# Editing a nanobody against a Streptomyces peptidase inhibitor

The target is a peptidase inhibitor from Streptomyces.

Target sequence: MRRRSLGVLAAAGALAASVGVSAPASADVSHPTCPRGAFCAYSATFEGGRLLLATQANWSGTLTNVQSTFNNGYPDPGADHVQLGYTAGGVSYSTCIHYAPGSGQYAHQWNNITIKSVRWRGEC

Starting nanobody, numbered sequentially along the chain: QVQLVESGGGLVQPRGSLRLSCAASGFTDKIYLFSWYRQAPGKEREMVSTIDYKTGNGNYSDSVKGRFTISRDNAKNTVYLHMNSLKPEDTAVYYCNAATGRGFPWGQGTQVTVSS

Computed backbone of the complex, before any changes:
């Protein structure tokens, strides 16, 4: 599954894995709580505490008390990085987050941010 | 393995209400989150709501906040999406998904149609 839409429908397509379609094994990351293909947010640092959000799709909302995030997105040019919209200290920020496992930063520690949007995108 | 079955979709008039259900069976003691996604024809998939399975705390997208409520019944291993004030733009196939750390099963989807 190379696209988030296909990843979402992969549960319904579990039968497709038996049909001979190439199912590439992506490199690590074996993450115990963040779905492959998802962007995840946590209530404590180092992906600890509670899993607050695991989205394989775009999302706009308000998610408070975020202390860490992990981009476990599939390598998929055009749709594997996350543009994260967030607030910290009452100020709005936007940053691009690389997917795992890449040379870019895909795991971030935050000081209690509020996530406002997750938008899947291409290269930062 | 966890299996998810959605139900409760149907045809409804604008400003109407529906309750969707997502019943989980199988190995359910490792579920962290349940999430509802939707996809309308020709539109990108979006996540509309998620619930922490143990605490019952829910989160909502801006598109549904104030109109939809997610809840759980742990005794039945079932998650609900209570959909109020429905609009034609809520027309979509709705999918339930669980985040379990080892696998992320999906239901087959349930159609919600809001007539205009």
């Amino acid at each position: 599954m190379r696209r988030r839409s296909l990843g979402v429908l992969a549960a319904a397509g579990a039968l497709a894995a038996s049909v001979g379609v190439s199912a590439p094994a992506s490199a690590d990351v074996s993450h115990p709580t963040c779905p492959r293909g998802a962007f995840c947010a946590y209530s404590a640092t180092f992906e600890g505490g509670r899993l607050l959000l695991a989205t394989q799709a775009n999302w706009s909302g308000t998610l408070t008390n975020v202390q860490s995030t992990f981009n476990n997105g599939y390598p998929d040019p055009g749709a594997d990085h996350v543009q994260l919209g967030y607030t910290a200290g009452g100020v709005s920020y936007s940053t691009c987050i690389h997917y795992a496992p890449g040379s870019g930063q895909y795991a971030h520690q935050w000081n209690n941010i509020t996530i406002k949007s997750v938008r899947w995108r291409g290269e930062c | 393995q966890v299996q998810l079955v959605e139900s409760g979709g149907g045809l409804v008039q604008p400003r109407g209400s529906l309750r969707l259900s997502c019943a989980a069976s199988g190995f359910t003691d490792k579920i962290y989150l349940f999430s509802w996604y939707r996809q309308a024809p020709g539109k990108e998939r979006e996540m509309v709501s998620t619930i922490d399975y143990k605490t019952g705390n829910g989160n909502y997208s801006d598109s549904v906040k104030g109109r939809f409520t997610i809840s759980r019944d742990n005794a039945k291993n079932t998650v609900y999406l209570h959909m109020n004030s429905l609009k034609p733009e809520d027309t979509a196939v709705y999918y339930c998904n669980a985040a379990t750390g080892r696998g992320f099963p999906w239901g087959q989807g349930t159609q919600v149609t809001v007539s205009s």

All structures and outcomes here are computed predictions, and none comes from an experiment.

## Mutant 1

With Leu33Ile, Lys54Trp and Phe104Tyr, the binder is predicted to grip the target far more loosely than the starting design, our baseline. Originally, Leu33 in CDR1 rests on target Leu51 and Leu53, Lys54 in CDR2 on target Arg50, and Phe104 in CDR3 on target Cys34 and Pro35. The mutant has no reliable placement, so we cannot tell which edit is responsible. The baseline stands.

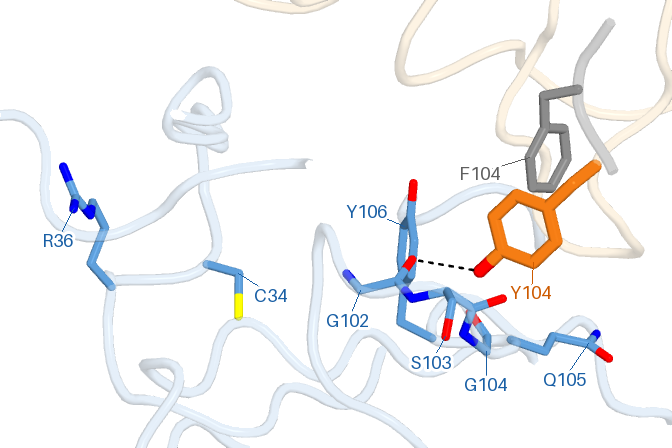
Phe104Tyr near target Cys34, Arg36 and Tyr106, with the old side chain gray, the new one orange and the target's residues blue. The close-ups each come from a single predicted structure, whose polar contacts are dashed; some don't hold up in repeat predictions, and the text doesn't count them.

## Mutant 2

Under Gly101Ala and Phe104Lys, the modelled interface becomes much weaker. In CDR3, Gly101 has no steady partner, while Phe104 covers target Cys34 and Pro35. A charged lysine may suit that nonpolar patch poorly, but the new pose is too uncertain to say. Both edits are dropped.

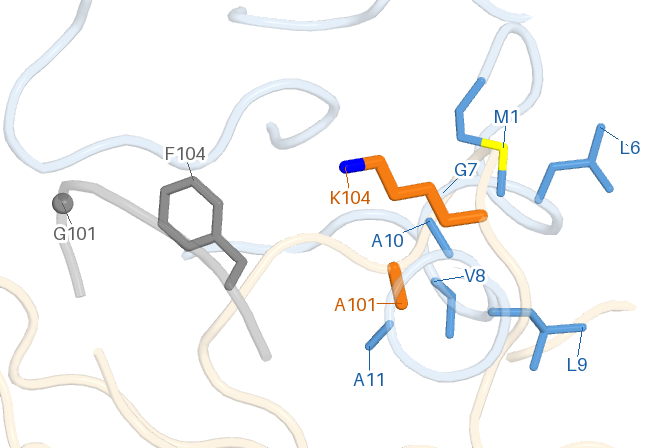
Phe104Lys and Gly101Ala, overlaid on the baseline pose, with target Met1 and Leu6 through Ala11.

## Mutant 3

The Ala99Leu, Phe104Leu and Pro105Ser mutant is predicted to bind worse. Within CDR3, Leu99 leans on target Pro35, which alanine only grazed, and Leu104 keeps Pro35 while trading target Cys34 for Gln56. Position 105 stays uninvolved. Binder Tyr32 loses target Thr33, so the repacking may come at CDR1's expense. We keep the baseline.

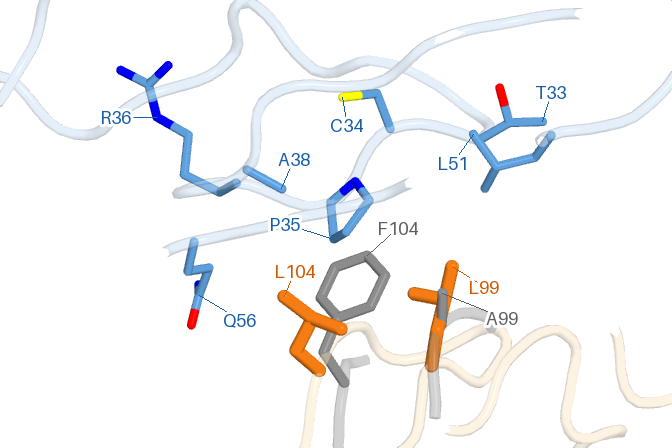
Phe104Leu and Ala99Leu among target Thr33, Cys34, Pro35, Leu51 and Gln56.

## Mutant 4

Thr50Asn and Pro105Leu seem to do nothing for predicted binding. In CDR2, Thr50 skims target Leu52 and Leu53, whereas Asn50 hydrogen-bonds to the Leu52 backbone, as binder Asn59 now does too. Position 105 still has no partner. Binder Phe104 exchanges target Cys34 for Ala38 and Gln56, while framework Arg45 and Met47 lose target Ala57 and Leu53, respectively. Gains and losses apparently cancel, and neither edit is kept.

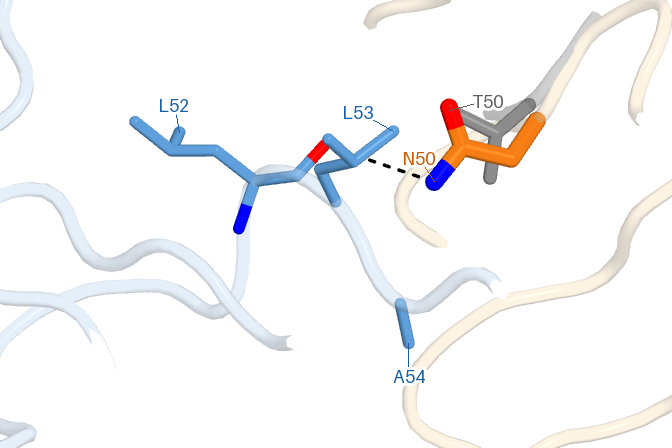
Thr50Asn beside target Leu52, Leu53 and Ala54.

## Mutant 5

Once Leu33Tyr and Ala99Val are made, the computed grip is far looser than the baseline's. Binder Leu33 sits on the target strand around Leu51 and Leu53, and Ala99 lies just within reach of target Pro35 and Leu51. Both edits add bulk and could crowd this surface, though no trustworthy pose emerges to show it. They are discarded.

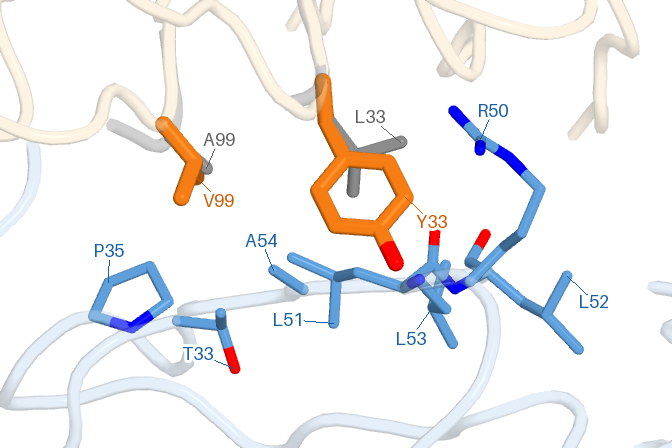
Leu33Tyr and Ala99Val, overlaid on the baseline pose, near target Pro35, Leu51 and Leu53.

## Mutant 6

Asp52Arg and Gly101Lys leave the predicted interface much weaker. Asp52 in CDR2 forms a salt bridge with target Arg50, so reversing its charge plausibly turns attraction into repulsion. With no settled pose, we cannot separate that from adding lysine at the previously unengaged position 101. The baseline is unchanged.

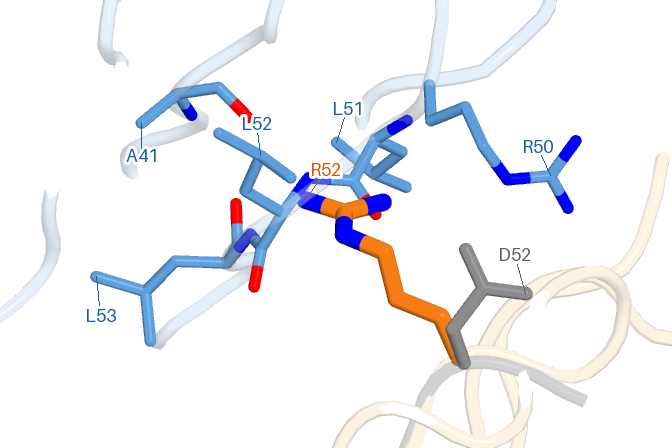
Asp52Arg, overlaid on the baseline pose, with target Arg50, Leu51 and Leu52.

## Mutant 7

The Tyr32Leu and Gly103Arg mutant binds better in the prediction. In CDR1, Leu32 keeps tyrosine's contact with target Thr33 and adds Leu51, a natural partner for an aliphatic side chain. In CDR3, Arg103 reaches out to hydrogen-bond with target Tyr74, where glycine offered nothing. Binder Phe104 lets go of target Cys34, apparently an affordable loss. Either edit could supply the gain, and both enter the new baseline.

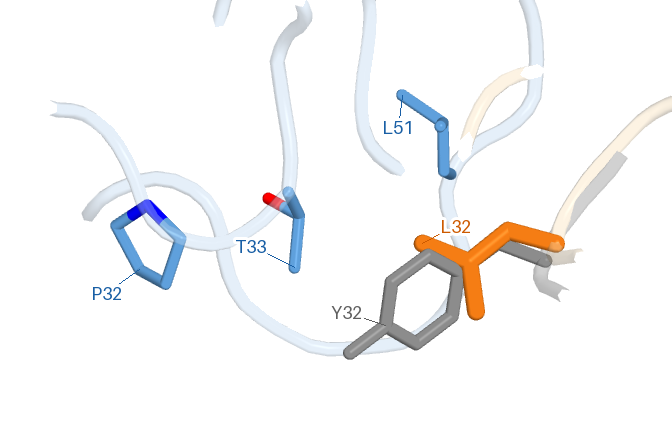
Tyr32Leu beside target Pro32, Thr33 and Leu51.

## Mutant 8

Asp29Ser, Phe34Ile and Gly58Ala seem to make no difference to modelled binding. The first two lie in CDR1 and the third in CDR2, and none steadily touches the target before or after, which probably explains the tolerance. We leave them out.

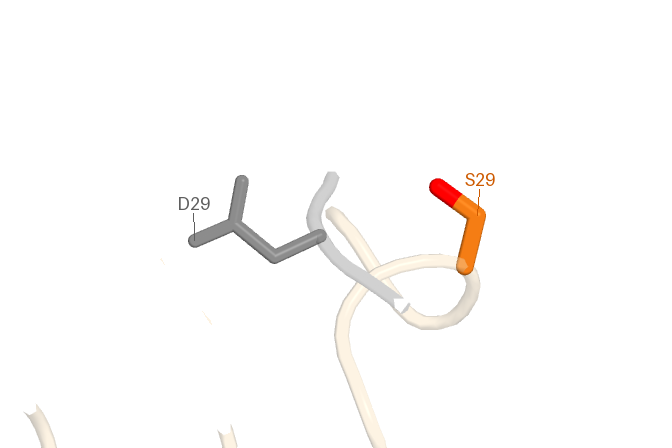
Asp29Ser, with the old binder overlaid on the new pose and no target residue near enough to draw.

## Mutant 9

With Leu33Ile and Lys54Arg, the binder is expected to hold the target more loosely. Ile33 retains the contacts Leu33 now makes with target Leu51, Leu53 and Ala54. Lys54 only brushes target Arg50, but Arg54 brings its positive charge close, making repulsion the likelier culprit. Framework Asp62 also loses its packing against target Ser60. Neither edit survives.

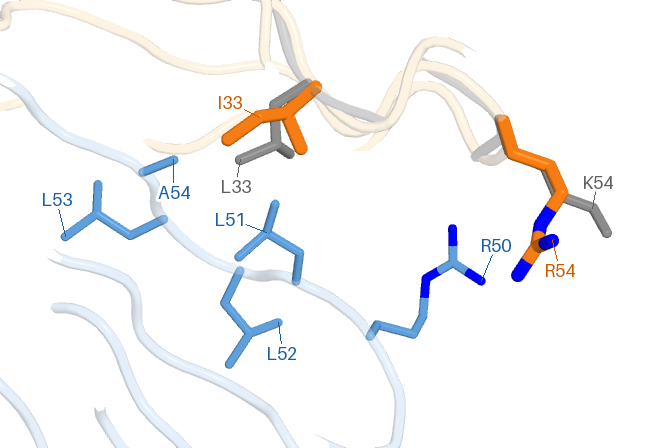
Leu33Ile and Lys54Arg along target Arg50 through Ala54.

## Mutant 10

Under Leu32Val and Thr55Asp, the computed interface weakens sharply. The shorter Val32 keeps target Leu51 but loses Thr33. In CDR2, Asp55 turns a glancing contact with target Arg50 into a salt bridge, which looks attractive but does not rescue the pair. Lost reach at 32 may matter, though a cost from Asp55 cannot be excluded. The baseline holds.

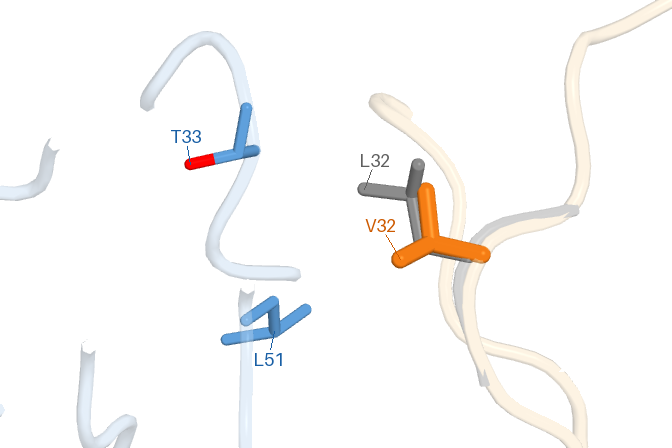
Leu32Val next to target Thr33 and Leu51.

## Mutant 11

The Thr50Leu, Asp52Ala and Asn59His mutant is predicted to bind far worse. In CDR2, Thr50 only skims target Leu52 and Leu53, and Asn59 target Thr62 and Leu63. Alanine at 52 removes the carboxylate that pairs with target Arg50. That loss is the obvious suspect, but the pose is unreliable and the edits are confounded. All are dropped.

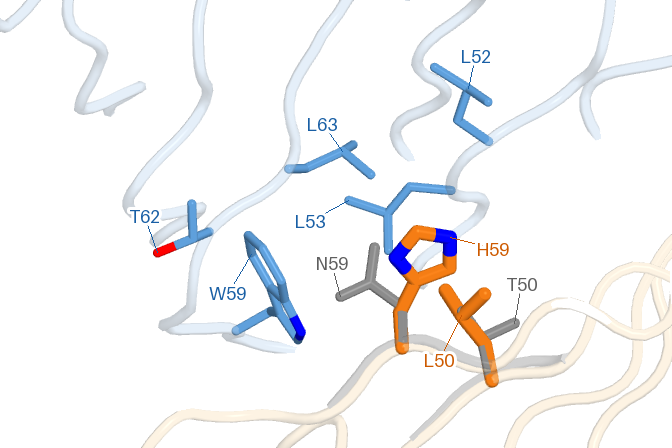
Asn59His and Thr50Leu, overlaid on the baseline pose, with target Leu52, Leu53, Trp59, Thr62 and Leu63.

## Mutant 12

Leu33Phe and Asn97Lys seem to hurt predicted binding badly. Binder Leu33 fits against target Leu51, Leu53 and Ala54, while Asn97, at the base of CDR3, hardly meets target Gln56. As with tyrosine at 33, no convincing pose forms. A ring may be too bulky there, though both aromatics arrive with another edit. We stay with the baseline.

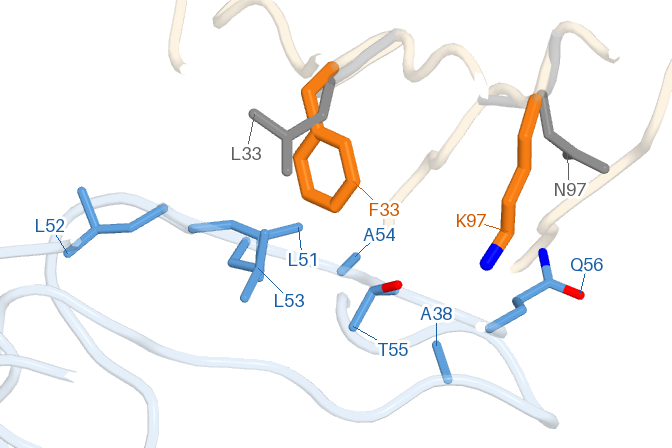
Leu33Phe and Asn97Lys, overlaid on the baseline pose, along target Leu51 through Gln56.

## Mutant 13

Once Thr28Val, Lys54Glu and Phe104Leu are made, the predicted grip is tighter than the baseline's. Glu54 replaces lysine's marginal, like-charged contact with a salt bridge to target Arg50, joining binder Asp52. Position 28 in CDR1 has no steady partner either way, and by now the same is true of 104. Charge complementarity is the most plausible explanation, although the glutamate is not tested alone. All three edits go into the baseline.

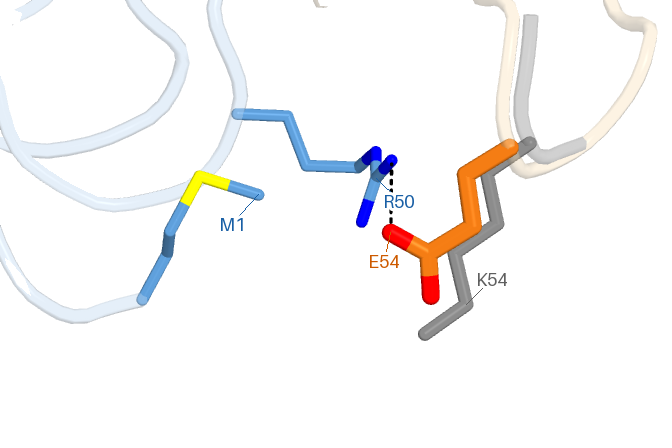
Lys54Glu with target Arg50 and Met1.

## Mutant 14

Thr50Asp, Arg102Ser and Arg103Leu make the modelled interface much weaker. Binder Arg103 lies against target Arg36 and Tyr74, and leucine cannot reproduce its hydrogen bond to the tyrosine. Binder Arg102 only grazes target Pro35, and Asp50 would put a charge beside the nonpolar target Leu52 and Leu53. Any of these could contribute, and the mutant finds no dependable pose. None is retained.

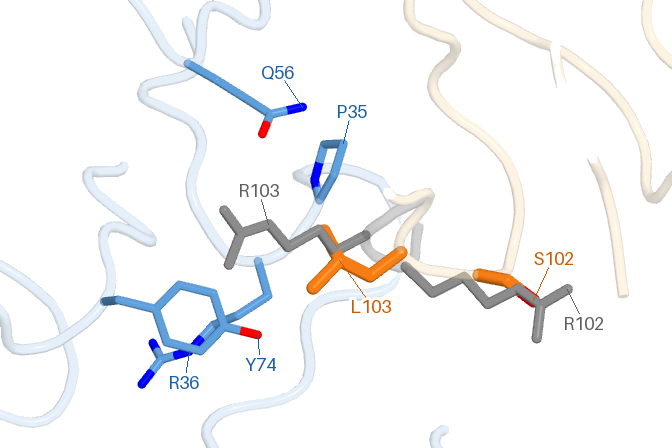
Arg103Leu and Arg102Ser, overlaid on the baseline pose, near target Pro35, Arg36, Gln56 and Tyr74.

## Mutant 15

For the Gly101Tyr and Arg103Phe mutant, predicted binding is worse. Like glycine, Tyr101 only skirts target His31, Pro32 and Pro35, adding a faint touch on Arg36. Phe103 gives up target Arg36 and Tyr74 and settles on Pro35, Ala38, Ala54 and Gln56. This new packing apparently fails to replace arginine's reach and hydrogen bond. The baseline remains.

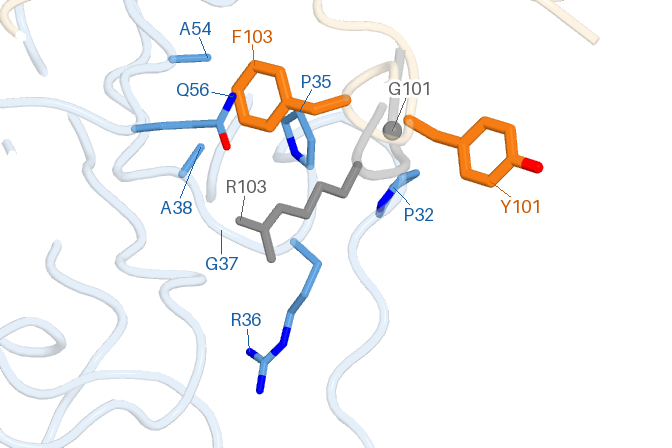
Arg103Phe and Gly101Tyr among target Pro32, Pro35, Arg36, Ala38, Ala54 and Gln56.

## Mutant 16

Asp29Glu, Asn59Asp and Ala99Gly seem to do severe harm to computed binding. Binder Asp29 has no partner, Asn59 sits at the fringe of target Trp59, Thr62 and Leu63, and Ala99 now rests on target Pro35. Adding charge by a largely nonpolar patch or removing the alanine methyl could each be costly, but the pose is too doubtful to decide. The edits are dropped.

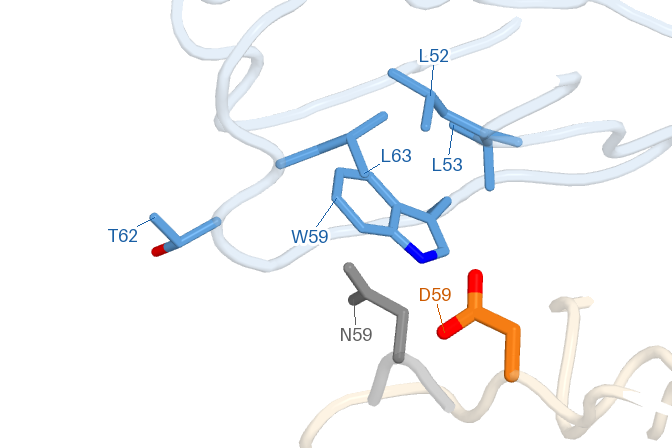
Asn59Asp near target Leu52, Leu53, Trp59, Thr62 and Leu63.

## Mutant 17

With Asn59Tyr and Gly101Lys, the binder is expected to grip more loosely. Tyr59 makes real contact with target Leu63, which asparagine merely approaches. Lys101 stays marginal at target His31 and Pro32 and no longer grazes Pro35. These contacts do not explain the decline, and the baseline is kept.

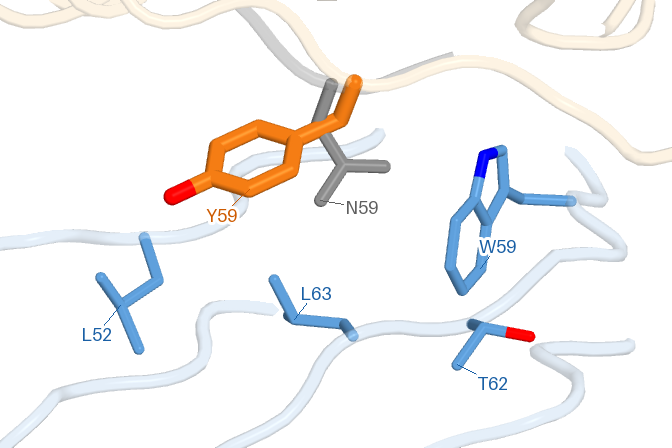
Asn59Tyr beside target Leu52, Trp59, Thr62 and Leu63.

## Mutant 18

Under Leu32Ser and Ala99Gly, the predicted interface becomes far weaker. Ser32 loses target Thr33 and scarcely reaches Leu51, while Gly99 keeps only a trace of alanine's contact with target Pro35. Both edits strip away nonpolar packing, consistent with the earlier mutants that shorten these side chains. Neither is carried forward.

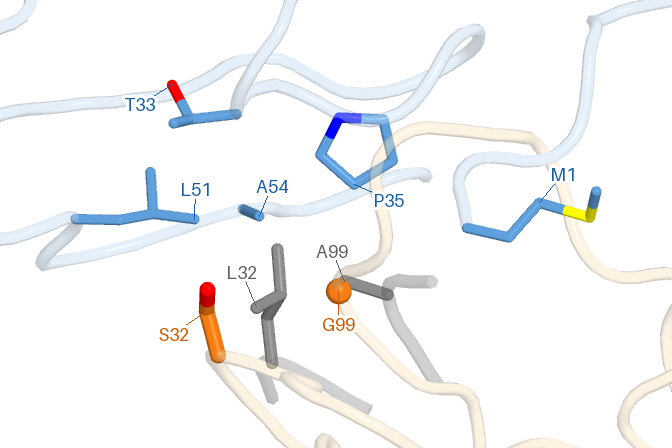
Leu32Ser and Ala99Gly with target Thr33, Pro35, Leu51 and Ala54.

## Mutant 19

The Lys30Tyr and Glu54Tyr mutant binds worse in the model. In CDR1, the previously unengaged position 30 gains a hydrogen bond to the backbone of target Pro32. Tyr54 lies against target Arg50, as binder Thr55 now does, but glutamate's salt bridge is gone. The arginine seems to prefer an opposite charge at 54 to an aromatic neighbour. The baseline stands.

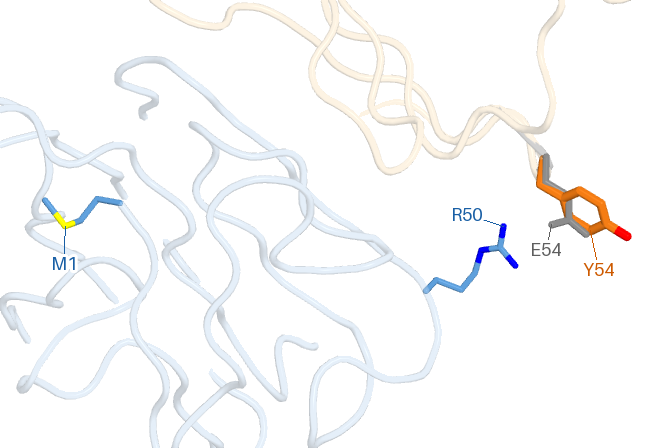
Glu54Tyr with target Arg50 and Met1.

## What this target wants from a binder

The best design is mutant 13, which carries Thr28Val, Tyr32Leu, Lys54Glu, Gly103Arg and Phe104Leu. It is predicted to bind far better than the start, with a confidently modelled interface.

Final sequence: QVQLVESGGGLVQPRGSLRLSCAASGFVDKILLFSWYRQAPGKEREMVSTIDYETGNGNYSDSVKGRFTISRDNAKNTVYLHMNSLKPEDTAVYYCNAATGRRLPWGQGTQVTVSS

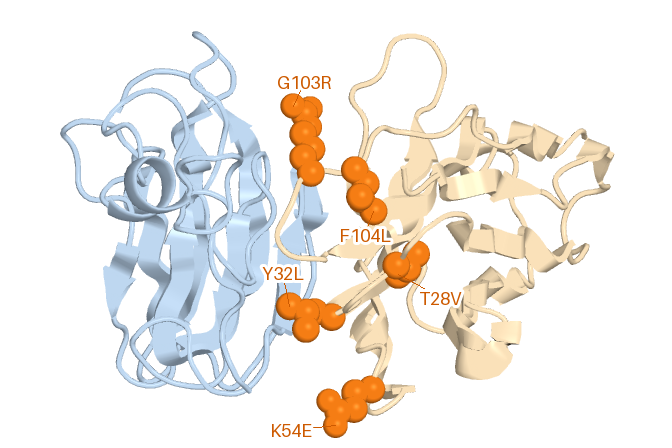
The final complex, with the target pale blue, the binder pale orange and the side chains that differ from the start as orange spheres.

The predictions favor acidic side chains at binder positions 52 and 54, facing target Arg50. They favor leucine at 32 to span target Thr33 and Leu51, and leucine at 33 against target Leu51, Leu53 and Ala54. In CDR3, they favor a small alanine at 99 on target Pro35 and a long hydrogen-bond donor, arginine, at 103 to reach target Tyr74. Val28 and Leu104 make no steady contact and may be passengers.

The unedited framework carries much of the remaining interface. Binder Tyr37 hydrogen-bonds to the backbone of target Ala54 and Gln56, and Glu44 to target Asn58. Binder Met47 covers target Leu53, Thr55 and Trp59, while Arg45 and Trp106 rest on target Ala57 and Gln56, respectively. The backbones of binder Met47 and Asp62 pair with those of target Asn58 and Ser60.

The predictions argue against positive charge near target Arg50, and against shortening binder residue 32, placing aromatics at 33, enlarging or shrinking Ala99, or making 103 hydrophobic. Since the edits always come in groups, each preference is an inference. Added hydrogen bonds and packing often accompany no predicted gain, so the favored designs are those that preserve the existing contacts while building on them.